Designing a minibinder for a Saccostrea cucullata JmjC protein

The surface we are covering is the edge of a beta sheet and the largely hydrophobic face beside it, with a few charged residues around the rim. It belongs to the jmjC domain-containing protein 8-like of Saccostrea cucullata, and our sequence may be just one domain of that protein.

Target: MTLHYKFQDGVDDSIFFLGASSSGVSFHKHADAWNRVIYGQKRWFLFPSTHTPPGGVYPGFTQMEWYDRIYPSLSGEDLPMECVQEAGEILYLPEGTYHGTINLGDTVAIGIQKKEASIETEKLFYK

Starting minibinder, 90 residues: MSVVERIKRLFDLLREDGEDAILNIIFDIKGPDNPRFQIETNGTPEQEERLRELGKAAIELYAELAEEEGIEIDKEEFKRKMEEALEKAR

Folding the sequences together gives this model.
Amino acid sequence: MTLHYKFQDGVDDSIFFLGASSSGVSFHKHADAWNRVIYGQKRWFLFPSTHTPPGGVYPGFTQMEWYDRIYPSLSGEDLPMECVQEAGEILYLPEGTYHGTINLGDTVAIGIQKKEASIETEKLFYK
Amino acid sequence: MSVVERIKRLFDLLREDGEDAILNIIFDIKGPDNPRFQIETNGTPEQEERLRELGKAAIELYAELAEEEGIEIDKEEFKRKMEEALEKAR
Repeated sequence: MTLHYKFQDGVDDSIFFLGASSSGVSFHKHADAWNRVIYGQKRWFLFPSTHTPPGGVYPGFTQMEWYDRIYPSLSGEDLPMECVQEAGEILYLPEGTYHGTINLGDTVAIGIQKKEASIETEKLFYK
Repeated sequence: MSVVERIKRLFDLLREDGEDAILNIIFDIKGPDNPRFQIETNGTPEQEERLRELGKAAIELYAELAEEEGIEIDKEEFKRKMEEALEKAR
């Protein structure tokens, strides 16, 4: 289980995630990425690049708030694809896939993104 | 004690006294010359210091995991640069 990866230009962005239970990252998108959970579990909500997530991108509230307030009313084509990523598993995110996450318990993860990560990704991580 | 067990302990200490703050530590490594470290918290200064210790443990954990994953890094240079970035983070 080895994440050997280089984007075409030879240097990738590496991102390390640590979060307590219920923390996570709100819906956003960026270049190709891999995410490996080392400890804990990560719940993912995904939409294709052609479907803006209900509630919006960069909505000013947490992914947990989205899960509590918007998610229960969704049906049909507005439903996200979902998974729970277990420790040791690797998730591949194609460029442009909208995604948001909720940590289940204390969670540690490593992500690798194509070097030219979007400005939107940086806004989600910190302002 | 493993690095992972040390991280678990720091999460436990962060929650001491009933703190409900969302802890979200993310750092971005963009090649050897441009590391970034970001901490998001609404805690007290004491809780922020505990988060910085968690950040140090995370730096060490990443260095170990990078080797296992076949990511080539200079571990000593990486740790030094990331600890400097951590001291600058808010």

The binder lays its first strand along target residues S14 to A20, backbone to backbone. Its first helix covers target L18, Y39 and V108, and its second covers target F16, I38 and I110.

All the structures and outcomes here are computed, and none has been checked by experiment. We compare each mutant with the best design so far, called the reference, and every swap is in the binder.

1. We begin with I7Y, I26Q and F27A, and the mutant ranks lower than the start. In the reference, binder I7 on the first helix rests against target V108, while strand residues I26 and F27 cover target F17, F125 and F16. The mutant cannot be placed reliably, so we can only suspect that disturbing these hydrophobic contacts is the cost.

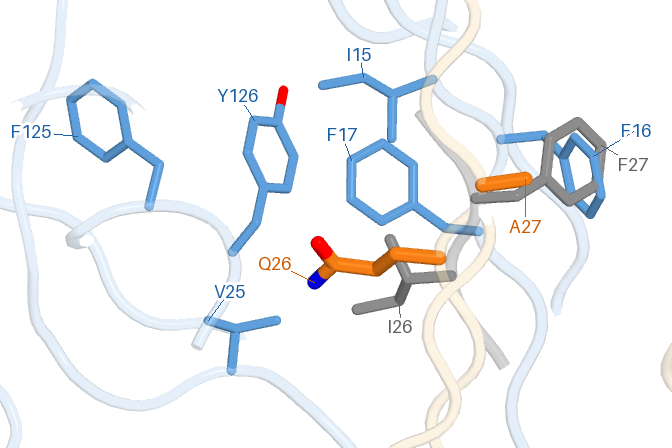
Binder swaps I26Q and F27A, with old side chains in gray, new ones in orange and target residues, including F16, F17 and F125, in blue. These views use one predicted model apiece and draw its polar contacts as dashes; some don't hold up in repeat predictions, and the text doesn't count them.

2. The combination of N24H, L61Q and I71P is disfavored by the calculation. Binder N24 ordinarily hydrogen-bonds to the backbone of target G24, binder L61 leans on target F16, and binder loop residue I71 grazes target L3 and I112. Polar glutamine may suit the aromatic ring poorly, but the new binding geometry is too uncertain to tell.

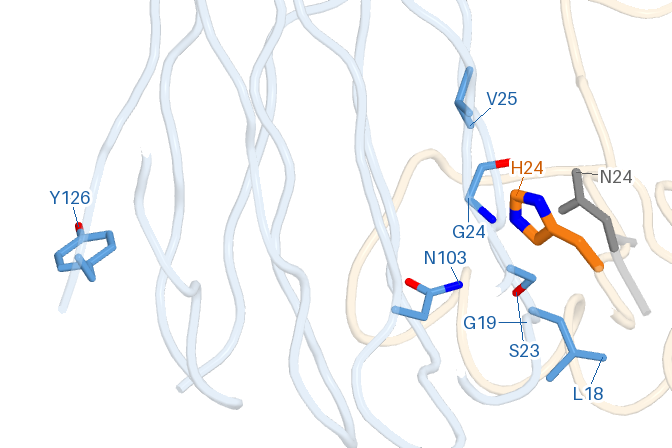
Binder swap N24H near target S23, G24 and V25.

3. With N24V and Q38F, the ranking is about unchanged. Valine cannot make the side-chain hydrogen bond to target G24, while the phenylalanine, on the second strand, settles against target E122, F125 and Y126. A loss and a gain may be cancelling, and the start remains our reference.

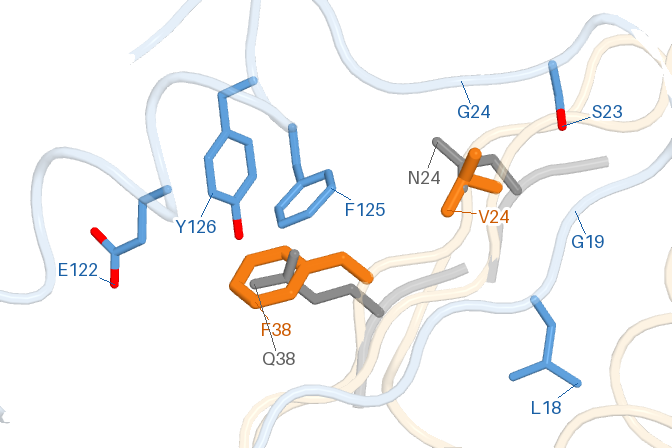
Binder swaps N24V and Q38F with target G24, E122, F125 and Y126.

4. Now take F27M and A66L, which together are predicted to bind far more tightly. On the strand, methionine only brushes target F16, where phenylalanine had both packing and a backbone hydrogen bond. On the second helix, leucine just reaches target S14 and I110, where alanine had no steady contact. Those light touches hardly explain the gain, but the binder also shifts, its Y62 bonding to the backbone of target S14 and its E68 pairing with target R36. We carry both swaps forward.

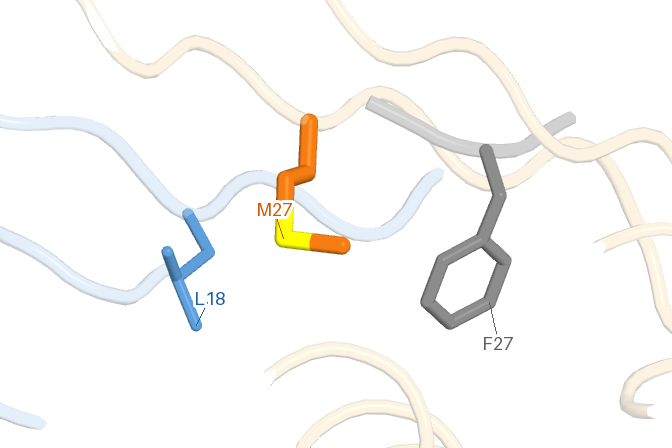
Binder swap F27M near target L18, with the old binder laid onto the new pose.

5. Adding D28E and I29Y makes the design rank higher. Both sit at the end of the first strand. Position 28 goes from grazing target I15 to lying near the like charge of target D13, and the tyrosine lightly touches target F7 as well as S14. The benefit may lie elsewhere, since binder L23 and I71 gain packing on target L18 and F7, respectively. This is our new reference.

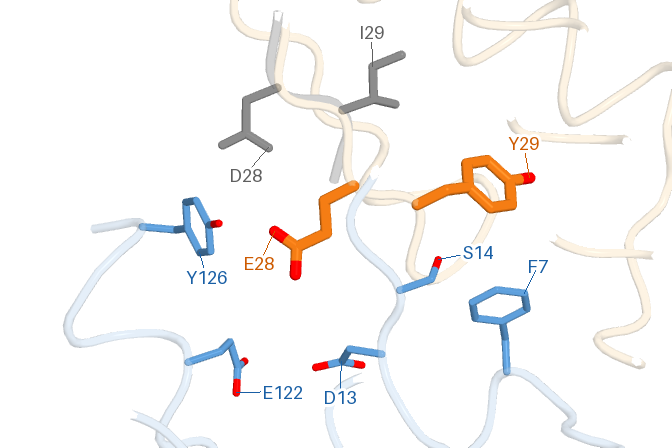
Binder swaps D28E and I29Y with target F7, D13 and S14, the old binder superimposed on the new pose.

6. The mutant with N24M, Y29I and A58V ranks worse. Methionine stays against target S23 but gives up the hydrogen bond to target G24, and isoleucine no longer reaches target F7. Valine, on the second helix, meets target F16 as alanine did. The binder also moves, so we cannot single out a cause.

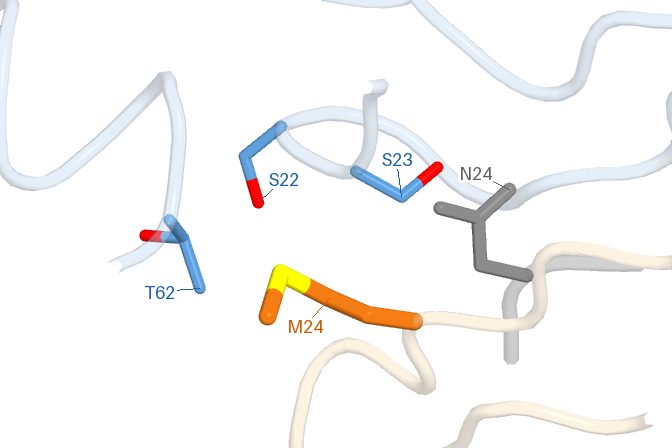
Binder swap N24M beside target S22 and S23, with the old binder overlaid on the new pose.

7. Together, L23E and E28V are expected to hurt. Valine removes the like charge near target D13 and packs against target I15 and F125, which sounds attractive. But the glutamate, although it keeps the backbone bond to target A20, loses leucine's contact with target L18. That hydrophobic loss may contribute, though the pair does not isolate it.

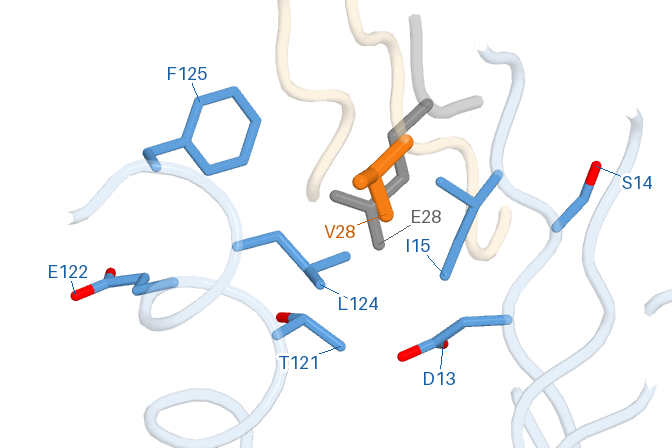
Binder swap E28V among target D13, I15 and F125.

8. I26M with L66I leaves the ranking much as it was. Methionine keeps the strand's contact with target F17 and extends to target L124 and F125, while position 66 still only skims target S14 and I110. Both sites seem to accept another hydrophobic side chain, and we keep the reference.

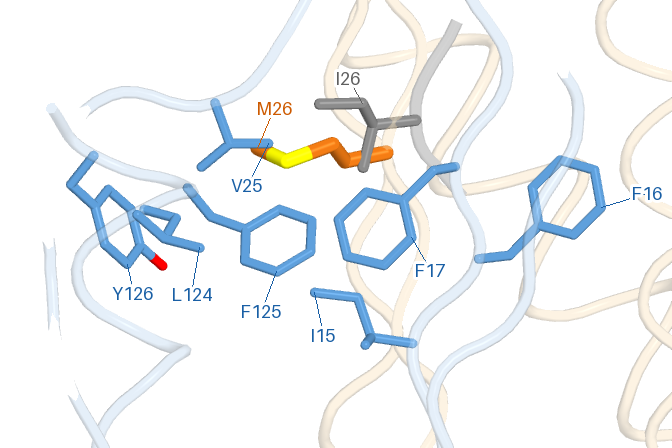
Binder swap I26M with target F17, L124 and F125.

9. The calculation disfavors Y29I paired with Y62F. Without its hydroxyl, binder residue 62 loses its hydrogen bonds to target S14. The strand also slips by two residues: binder I29 now pairs with target F16, and binder I25 takes over target A20 from binder L23. Side-chain swaps can evidently change the modelled register of a whole strand.

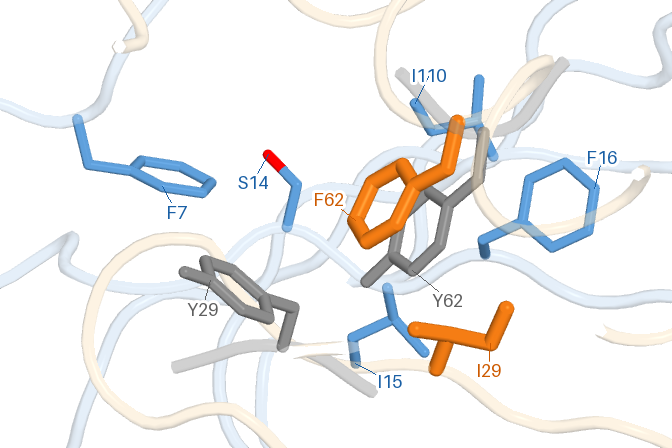
Binder swaps Y62F and Y29I near target F7, S14, F16 and I110.

10. When we make I25F and M27A, the mutant ranks about level with the reference. Both strand positions keep their backbone bonds and packing, 25 with target L18 and 27 with target F16. Backbone pairing needs no particular side chain, and the larger residue may compensate for the smaller. Neither swap is kept.

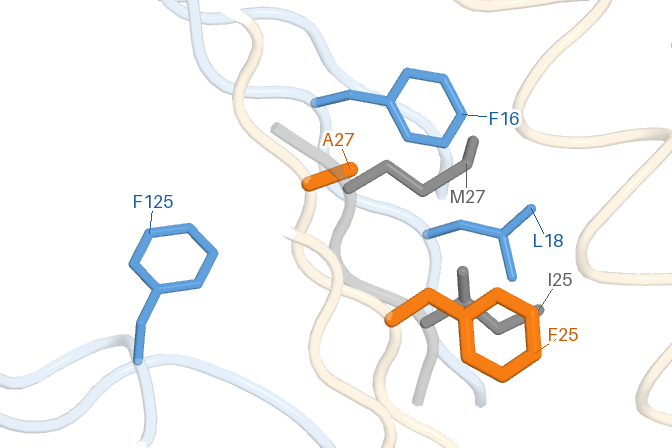
Binder swaps M27A and I25F with target F16 and L18.

11. With I25H and I26S, the design is predicted to bind far more weakly. Histidine preserves the backbone bond and packing with target L18, but serine makes only glancing contact with target F17, which isoleucine covered. A reasonable inference is that the middle of this strand needs hydrophobic side chains as well as backbone pairing.

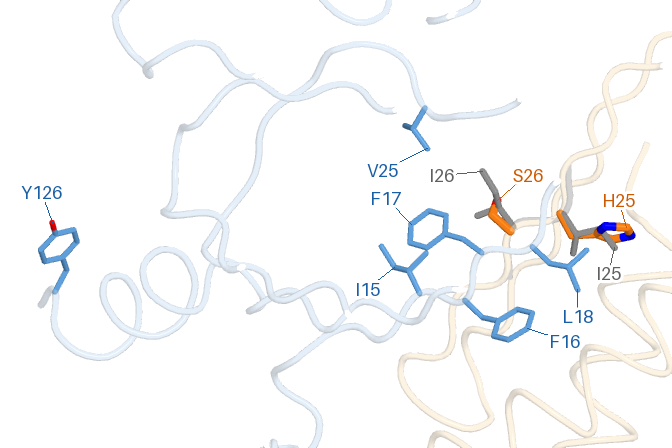
Binder swaps I25H and I26S beside target F16, F17 and L18.

12. Next come V4L, L10I and I39M, a set favored by the calculation. On the first helix, leucine keeps valine's contact with target Y39, and isoleucine gives position 10 a steady hold on target L18 that it lacked. Position 39, on the binder's second strand, has no steady target contact either way. As the pose adjusts, binder I7, I25 and L66 gain packing on target V108, F16 and I110, respectively, though other contacts go. All three swaps enter the reference.

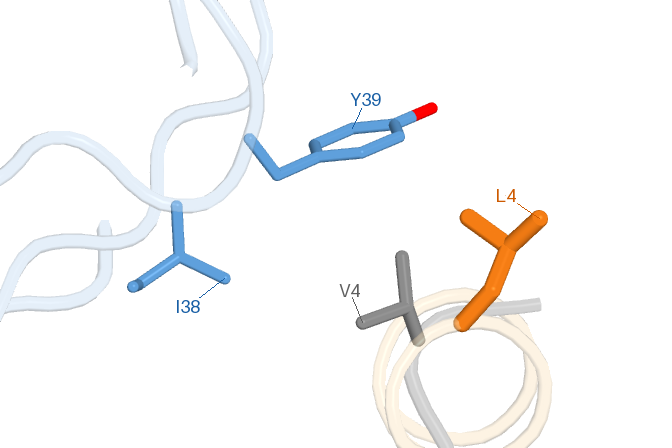
Binder swap V4L next to target I38 and Y39.

13. K30R, L65I and E69S make little difference to the ranking. In the loop, arginine preserves lysine's salt bridge to target D13. On the second helix, residue 65 trades target F16 for I110 while staying on I38, and serine gives up the salt bridge to target R36. That bridge appears dispensable in this combination, and the reference stands.

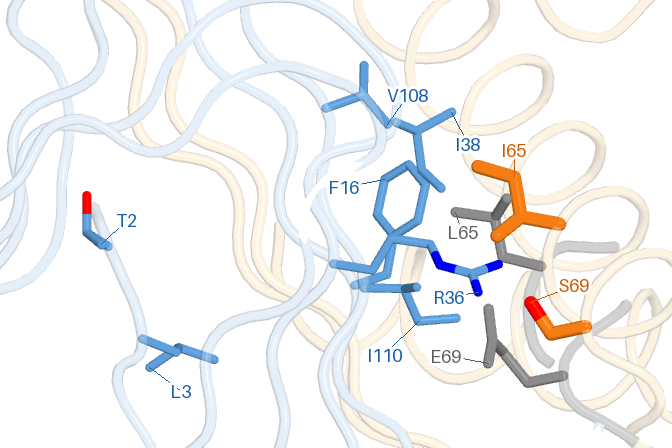
Binder swaps L65I and E69S with target F16, R36, I38 and I110.

14. The pair F11M and Y62F ranks about the same as the reference and is not kept. On the first helix, methionine stays by target D106 but exchanges target L18 and G19 for A20. Phenylalanine loses the hydrogen bonds to target S14 yet still lies against target S14, F16 and I110, suggesting that the ring matters more than the hydroxyl.

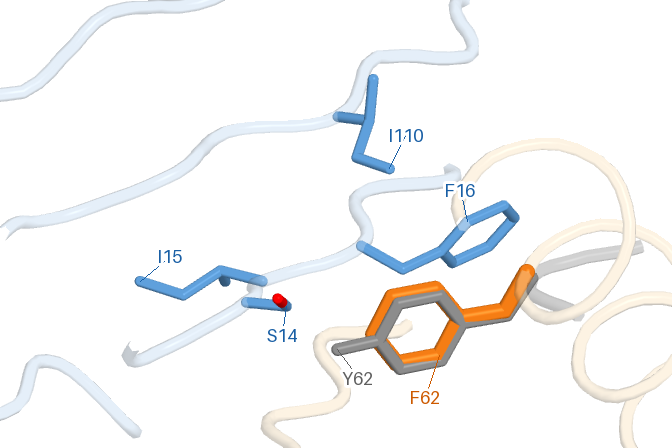
Binder swap Y62F among target S14, I15, F16 and I110.

15. Combining N24E, M27F and Y29I gives a mutant that ranks far lower. The strand's hydrogen bonds to target G24, F16 and S14 all survive. However, residue 29 loses target F7, and as the pose shifts, binder L23 and I25 lose packing on target L18 and F16, respectively. Every mutant containing Y29I has ranked lower, though always with other swaps alongside.

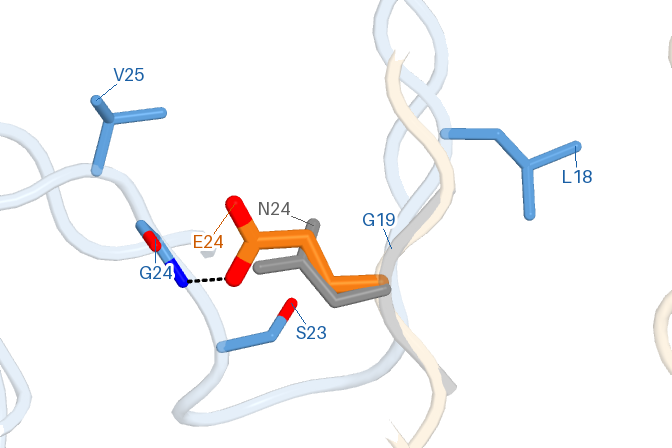
Binder swap N24E near target S23 and G24.

16. For I10E, L23P and Q38E, the calculation shows no clear preference, so the reference stays. Binder positions 10 and 23 both let go of target L18, but proline packs against target A20 and keeps the backbone bond there, which it can do as an acceptor. Binder E38 reaches target F125. The pose shifts and binder I7 moves onto target L18, perhaps making up for the lost cover.

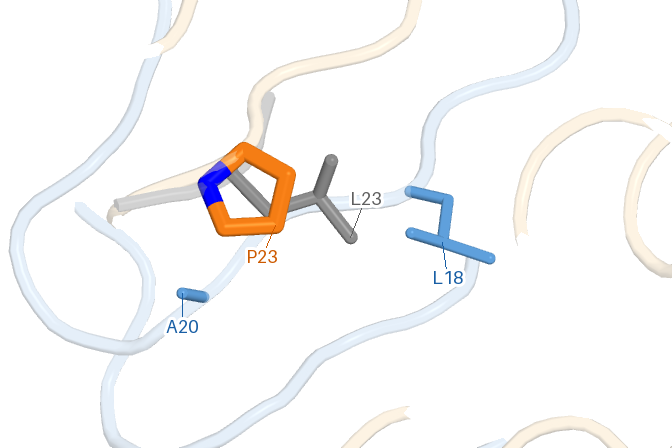
Binder swap L23P with target L18 and A20.

The best design overall is mutant 12, which carries V4L, L10I, F27M, D28E, I29Y, I39M and A66L. It ranks far higher than the start, and its interface is predicted with confidence.

Final design: MSVLERIKRIFDLLREDGEDAILNIIMEYKGPDNPRFQMETNGTPEQEERLRELGKAAIELYAELLEEEGIEIDKEEFKRKMEEALEKAR

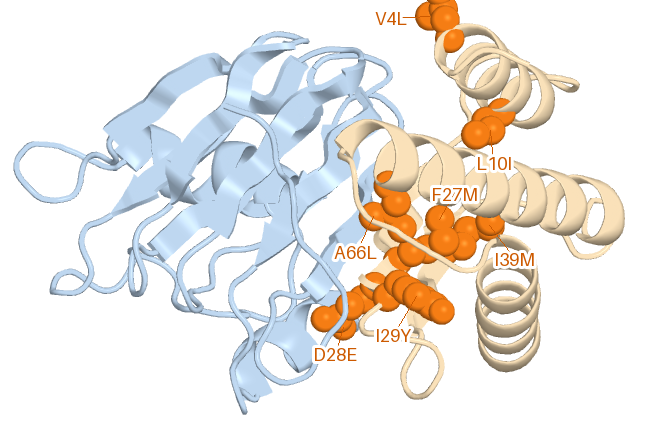
The whole final complex, with the target in pale blue, the binder in pale orange and side chains that differ from the start as orange spheres.

So what does this target want? The predictions favor a strand paired in register, with binder positions 23, 25, 27 and 29 bonded to target A20, L18, F16 and S14. They favor hydrophobic side chains at binder 25 and 26, over target F16, F17 and L18, and tyrosine at 29, reaching target F7. Methionine at binder 27 and leucine at 66 are favored as a pair, although alanine and isoleucine, respectively, are tolerated in other combinations.

Around the strand, the predictions favor nonpolar cover from both helices. Binder 4, 7, 10 and 11 lie over target Y39, V108 and L18, while binder 61, 65, 66 and an aromatic ring at 62 lie over target F16, I38 and I110. At the rim, binder N24 bonds to target G24, and binder R15, K30 and E69 meet the opposite charges of target D106, D13 and R36, though the last bridge seems optional. The changes to avoid, as far as these grouped swaps can tell us, are making the middle of the strand polar, returning to isoleucine at 29 and letting the strand slip out of register.